The binder covered a patch of Bacteroidota phosphohistidine phosphatase SixA where nonpolar and aromatic side chains, mostly from helices, lay beside polar residues and several arginines. It was a 74-residue minibinder that met this surface with its first two helices and the loop between them. Nothing was measured: all structures were predicted, and effects on binding were judged computationally from them.

Target sequence: MAKTLYLMRHAQSVEKQAGQSDLDRELTPVGEKETFRMGAYLHREKINPDVIYTSSAVRAHATAKLLSDVIKFDVERIIPDEELAQASVRTFLEFITQLDDAYTSVMCIGHNPVISYVAEYLTGAEIGTLPTAGLVAMKLRVDSWQKADKACADVIFTISPAAIEGEQE

Starting binder, the first baseline: GKTRSERLRERADFLANLLTRGRDADDFTPAERAFFRDLSRYALEGTDEELEAFFRAAEASGPFADLFEEYRAQ

Computed backbone of the complex, before any changes:
């Protein structure tokens, strides 16, 4: 069964303040608006993954929760994962290879630079640095997550809050 | 036990984690971004010899020597 992967960078977050843990940084009002625009786009396009994995960092989990509200996605299918908060490109790829094949569409919400490089590795395409709340959708040419490897997927589309805003406002 | 190749890749993973520690790309200098890219490329696509040479070069003279020192303290 064909596998679809969505890789999304968390939305804009507050700058780290002295004494604050990076993991506790929250979304800005701009980041909330970015997430709402992305959710509206995905909802309009009838995109609804089987599961959302997210970095356990507050800003990534908050992006997932706000996104899920907009797209009418069951919050119980959001799975925070501490490894995604601290992943290398290699361990992020290993995480993808361990995904349950019962899922045919998976969204992962994470951090740059890791998530952008993972997208480039899997597709073989020059995607560049994803903006906040930016998303890459790809279709795997392999029939199991375990077979995910270099250039195993084709880009379906890329989208960002700025691209959506340019169409509407 | 673990092979040499596996140990080298685990070192690369640990160094990547130390560098990023849940940070965002907006917090990285150009040197940090280049180091992360090269580390990842060698770990995924390099030979054991290429990855090991990368470690030696980065540790010996690069701005990231402290990162390798912290790795050894583990």
């Amino acid at each position: 069964m064909a596998k679809t992967l969505y890789l999304m960078r968390h939305a804009q977050s507050v700058e780290k303040q002295a004494g604050q843990s990076d993991l506790d940084r929250e979304l800005t009002p701009v980041g909330e608006k970015e997430t709402f625009r992305m959710g509206a786009y995905l909802h309009r396009e009838k995109i609804n993954p089987d599961v959302i994995y997210t970095s356990s960092a507050v800003r990534a989990h908050a992006t997932a929760k706000l996104l899920s509200d907009v797209i009418k996605f069951d919050v119980e299918r959001i799975i925070p994962d501490e490894e995604l908060a601290q992943a290398s490109v290699r361990t992020f790829l290993e995480f993808i290879t361990q995904l349950d094949d019962a899922y045919t569409s998976v969204m992962c919400i994470g951090h740059n630079p890791v998530i952008s490089y993972v997208a480039e590795y899997l597709t073989g395409a020059e995607i560049g640095t994803l903006p906040t709340a930016g998303l890459v959708a790809m279709k795997l040419r392999v029939d199991s997550w375990q077979k995910a490897d270099k250039a195993c997927a084709d880009v379906i589309f890329t989208i960002s809050p700025a691209a959506i805003e340019g169409e509407q406002e | 036990g673990k092979t040499r190749s596996e140990r080298l890749r685990e070192r690369a993973d640990f160094l990547a984690n130390l560098l990023t520690r849940g940070r965002d790309a907006d917090d990285f200098t150009p040197a940090e971004r280049a180091f992360f890219r090269d580390l990842s490329r060698y770990a995924l696509e390099g030979t054991d010899e290429e990855l090991e040479a990368f470690f030696r070069a980065a540790e010996a003279s690069g701005p990231f020597a402290d990162l390798f020192e912290e790795y050894r303290a583990q």

Each mutant was made from the baseline, the best design up to that point, and compared with it. Substitutions always refer to the binder.

## Mutant 1: E10A

E10, in the binder's first helix, only grazed target R90. The predicted call for E10A was that binding stayed flat. Alanine made no lasting contact, suggesting that the glutamate had contributed little. The baseline was kept.

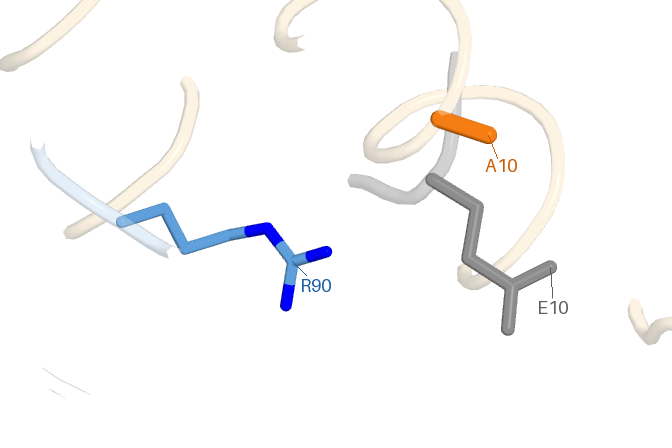
E10A near target R90, with the old side chain in gray, the new one in orange and the target in blue. Only one of the repeated predictions is pictured each time, with dashes for its possible hydrogen bonds; the text follows the consensus of the predictions, so the two can differ.

## Mutant 2: R9Q and E10D

Binder R9, also in the first helix, rested against target R90, which E10 brushed. Binding-wise, the R9Q/E10D mutant was predicted to be severely impaired, and it was dropped. Q9 still lay against R90 and added a hydrogen bond, while D10 had no stable partner. These contacts did not explain so large a loss.

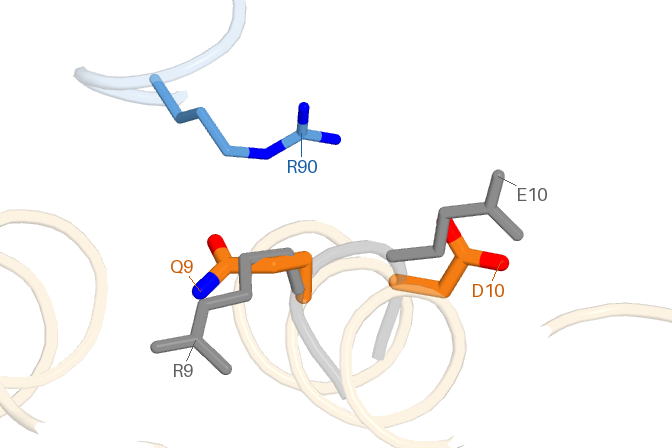
R9Q and E10D beside target R90.

## Mutant 3: E10D and S61N

E10 lay at the fringe of target R90, and S61, in a binder loop, had no regular target contact. The binder with E10D and S61N was expected to bind about as avidly as the baseline, which stayed. D10 formed a salt bridge with R90, and N61 remained off the interface. Since aspartate was tolerated here, R9Q became the likelier cause of the previous loss.

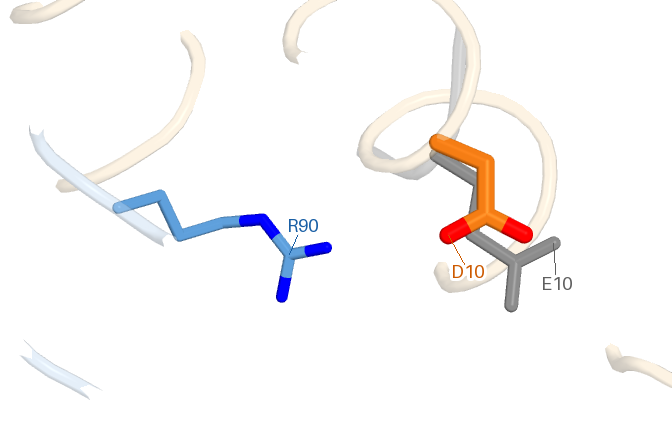
E10D beside target R90.

## Mutant 4: R9M and D13V

Binder R9 leaned on target R90. One turn along, D13 formed a salt bridge with R90, hydrogen-bonded to target S88 and sat against S88 and T91. R9M with D13V was a large predicted regression and was discarded. The complex could not be modelled reliably, so no new contacts could be read. Valine can supply neither aspartate's charge nor its side-chain hydrogen bond, but losing the binder's arginine may have mattered too.

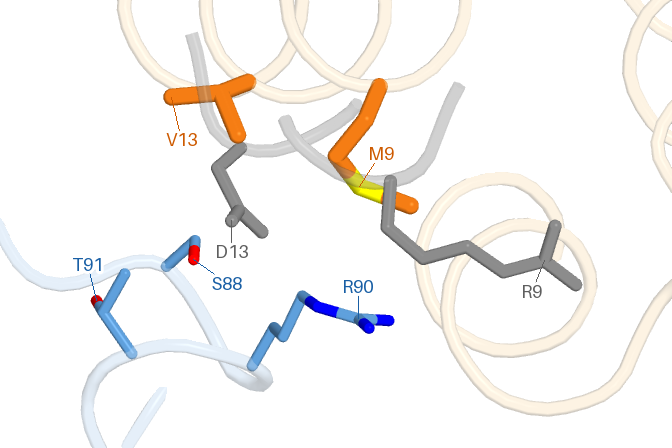
R9M and D13V with target S88, R90 and T91.

## Mutant 5: A43S

A43, in the binder's second helix, made slight contact with target R90. For A43S, predicted binding went up, and this mutant became the baseline. Serine touched R90 just as lightly, so the contacts left the gain unexplained. A small hydroxyl may simply suit the polar surroundings of an arginine.

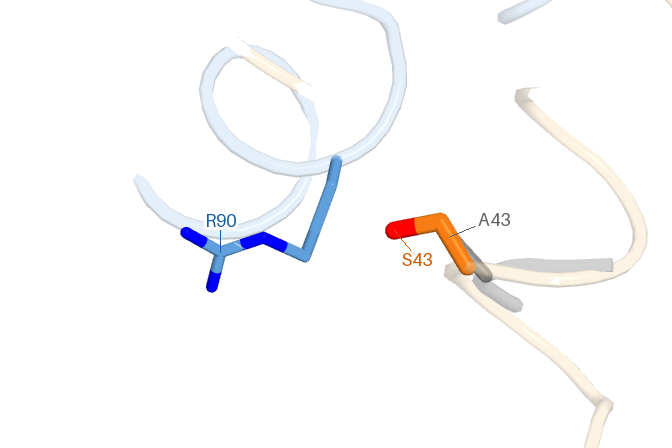
A43S beside target R90.

## Mutant 6: A16R and A25E

A16, in the first helix, skimmed target S88, while A25, in the binder's loop, sat against target N112 and P113. Modelled binding of the A16R/A25E mutant was impaired, and the baseline stood. R16 hydrogen-bonded to the backbone of target Q86 and A87 and reached V114. E25 kept the alanine's partners, but binder T20 lost contact with P113. Either larger side chain may have disturbed the fit.

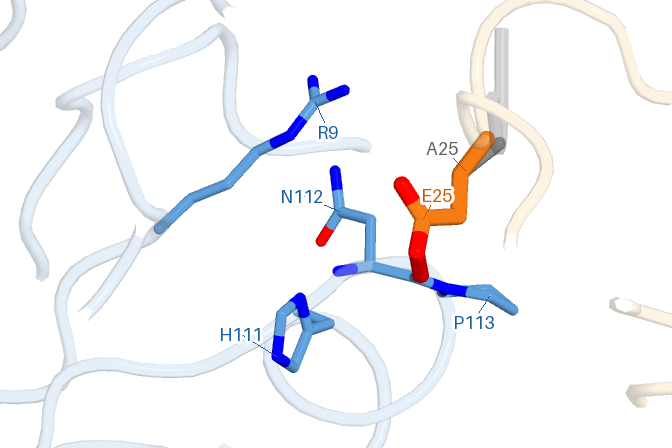
A25E with target R9, H111, N112 and P113.

## Mutant 7: D26E

D26, in the same loop, formed a salt bridge with target R9. The D26E binder was expected to hold the target about as well as the baseline and was not adopted. Glutamate kept the bridge, although binder A25 slipped off target P113. Charge seemed to matter more here than length.

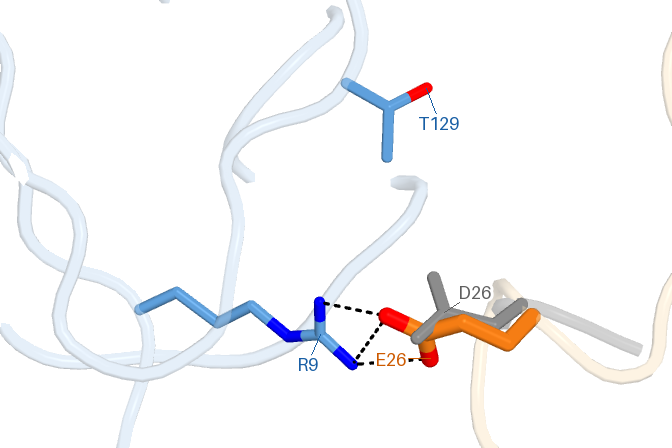
D26E with target R9 and T129.

## Mutant 8: G22Y

Binder G22, a loop residue, just reached target D22. G22Y came out as a predicted step back and was set aside. Tyrosine found no steady partner. Binder N17 settled against target Q86, but A25 lost both N112 and P113. Glycine allows backbone angles that other residues resist, so replacing it may have reshaped the loop.

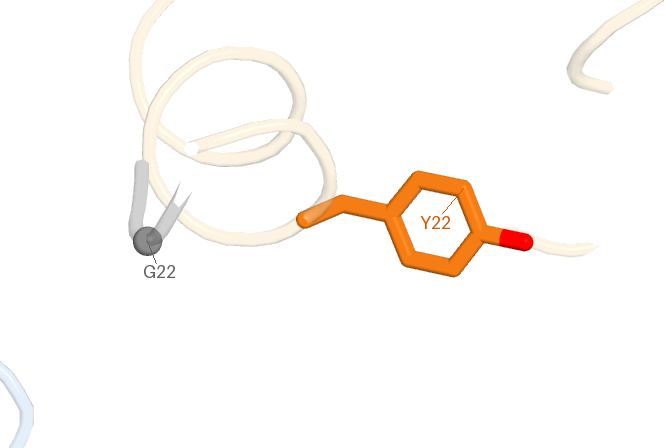
G22Y, with the old binder laid onto the new pose and no target residue close enough to draw.

## Mutant 9: F28L

F28, in the binder's loop, lay against target P113. The prediction for F28L was essentially flat binding, so phenylalanine stayed. Leucine covered the same proline, suggesting that this spot wanted nonpolar bulk without needing an aromatic ring.

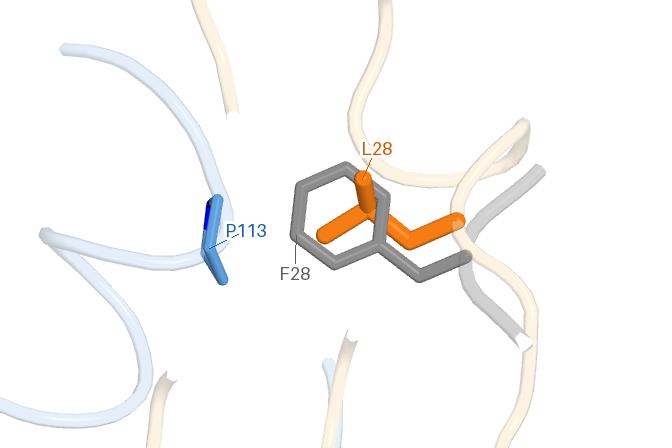
F28L against target P113.

## Mutant 10: D24E and D26E

Binder D24 and D26 each formed a salt bridge with target R9. In predicted binding, the D24E/D26E mutant was improved, and it became the baseline. Both glutamates kept their bridges and E24 also reached target R25, while binder A25 lost P113. D26E alone had changed little, which pointed to the longer reach of E24 or to the two acting together.

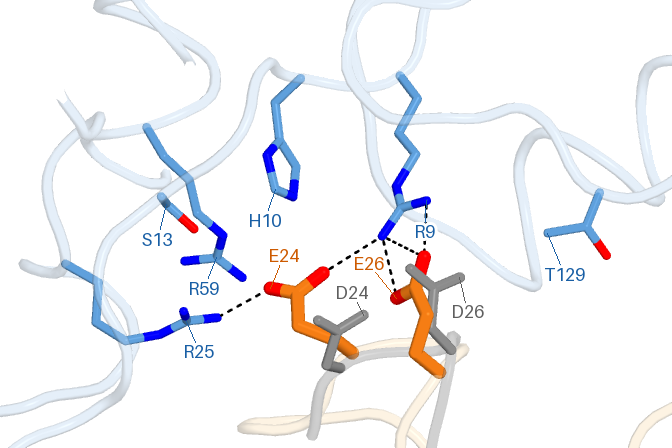
D24E and D26E with target R9, R25, R59 and nearby residues.

## Mutant 11: N17P

N17, in the first helix, hydrogen-bonded to the backbone of target Q86. The N17P binder was expected to bind less avidly than the baseline and was rejected. Proline only brushed Q86. It cannot donate a hydrogen bond and tends to distort helices, and either could account for the loss.

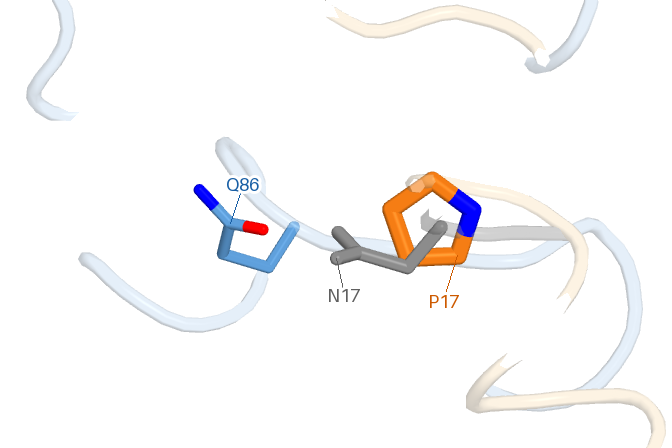
N17P beside target Q86.

## Mutant 12: A16S and S40T

A16 had marginal contact with target S88, and S40, in the second helix, lay against target V89 and Y117. A16S with S40T was a predicted improvement and became the baseline. S16 sat more fully against S88, and T40 kept both partners, though binder F36 lost V89. Each substitution added a little bulk that may have tightened the fit, but neither was tested alone.

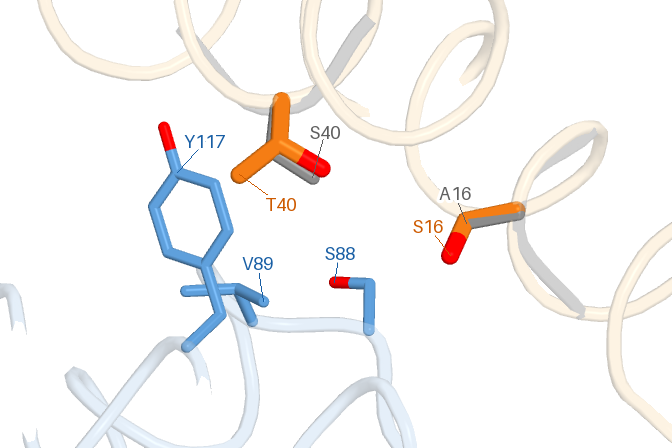
S40T and A16S with target S88, V89 and Y117.

## Mutant 13: N17P and D66G

N17 still hydrogen-bonded to the target's Q86 backbone, while D66, in the binder's fourth helix, had no consistent target contact. With N17P and D66G, computed binding fell sharply, and the baseline was retained. P17 lay against Q86 without the hydrogen bond, and G66 stayed off the interface. Binder F36 and R37 gained contact with target V89 and Y117, respectively, but E24 lost a salt bridge to target R59 and E45 no longer rested on target K150. Glycine, which favors helices poorly, may have compounded the proline's effect.

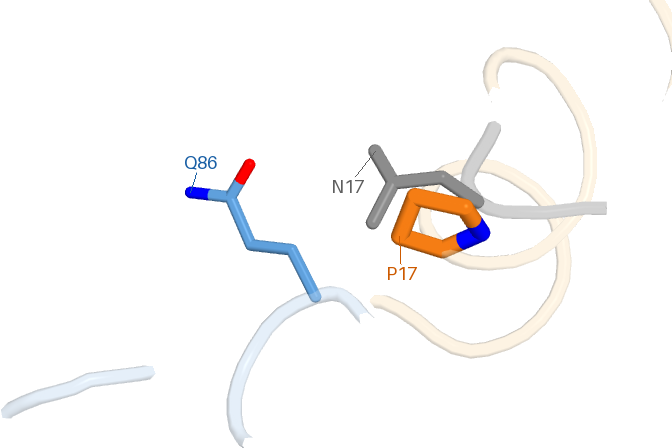
N17P near target Q86.

## Mutant 14: N17P

Here N17, hydrogen-bonded to the backbone of target Q86, was replaced alone in the current baseline. Predicted binding was impaired, and the mutant was dropped. P17 again touched Q86 without the hydrogen bond, and binder E24 lost target R59. The milder loss suggested that D66G had added to the previous one despite lying outside the interface.

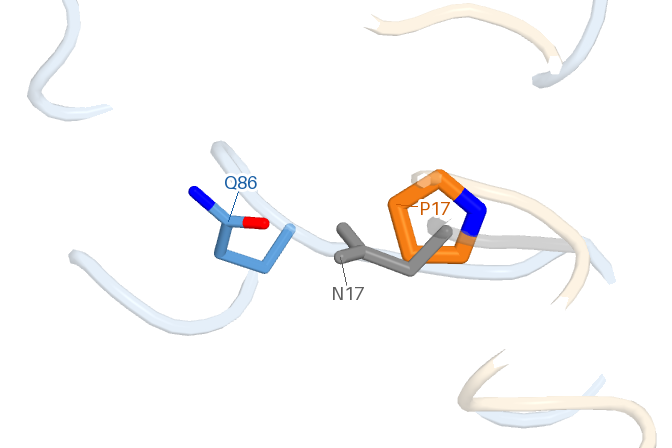
N17P against target Q86.

## Mutant 15: E24D

Binder E24 formed salt bridges with target R9, R25 and R59. The binder with E24D was expected to bind about as tightly as the baseline, which remained. Aspartate kept only the bridge to R25. The extra bridges therefore seemed to add little in this background, casting doubt on reach alone as the reason for mutant 10's gain.

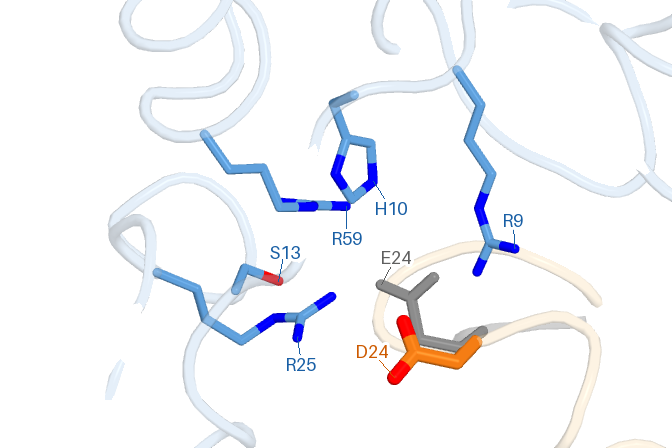
E24D with target R9, R25, R59 and nearby residues.

## The final design

The best design was mutant 12, carrying A16S, D24E, D26E, S40T and A43S. Its predicted binding was far better than the starting binder's, and its interface was modelled with confidence.

Final sequence: GKTRSERLRERADFLSNLLTRGREAEDFTPAERAFFRDLTRYSLEGTDEELEAFFRAAEASGPFADLFEEYRAQ

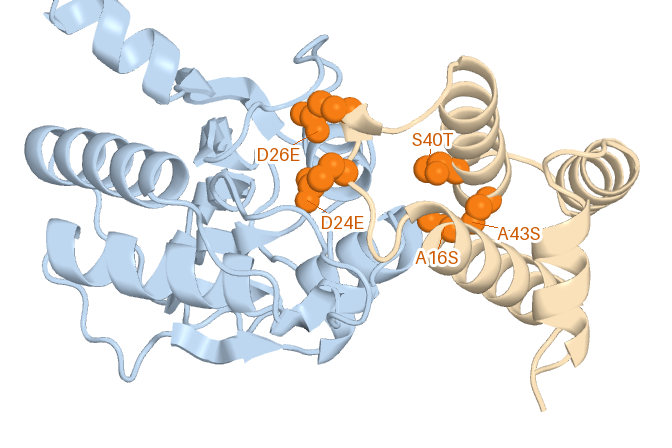
The final complex, with the target pale blue, the binder pale orange and side chains that differ from the start as orange spheres.

## What the target wants

The predictions favored acidic side chains at binder positions 24 and 26, facing target R9, R25 and R59. Glutamate at both was carried forward, though aspartate at either appeared tolerable. Around target Q86, S88 and R90, they favored keeping binder R9, D13 and N17, with serine at 43. Small hydroxyl-bearing residues at 16 and 40 did well as a pair, while position 10 was permissive.

Target P113 accepted phenylalanine or leucine at binder position 28. Binder F36 covered target P113, V114 and Y117, L44 covered R90, L93 and Y121, and E45 paired with K150, although these binder positions were never varied.

The predictions argued against proline at 17, tyrosine at 22, long charged residues at 16 and 25 together, and probably glycine at 66 or the loss of binder R9. An added hydrogen bond or salt bridge did not by itself mean better predicted binding.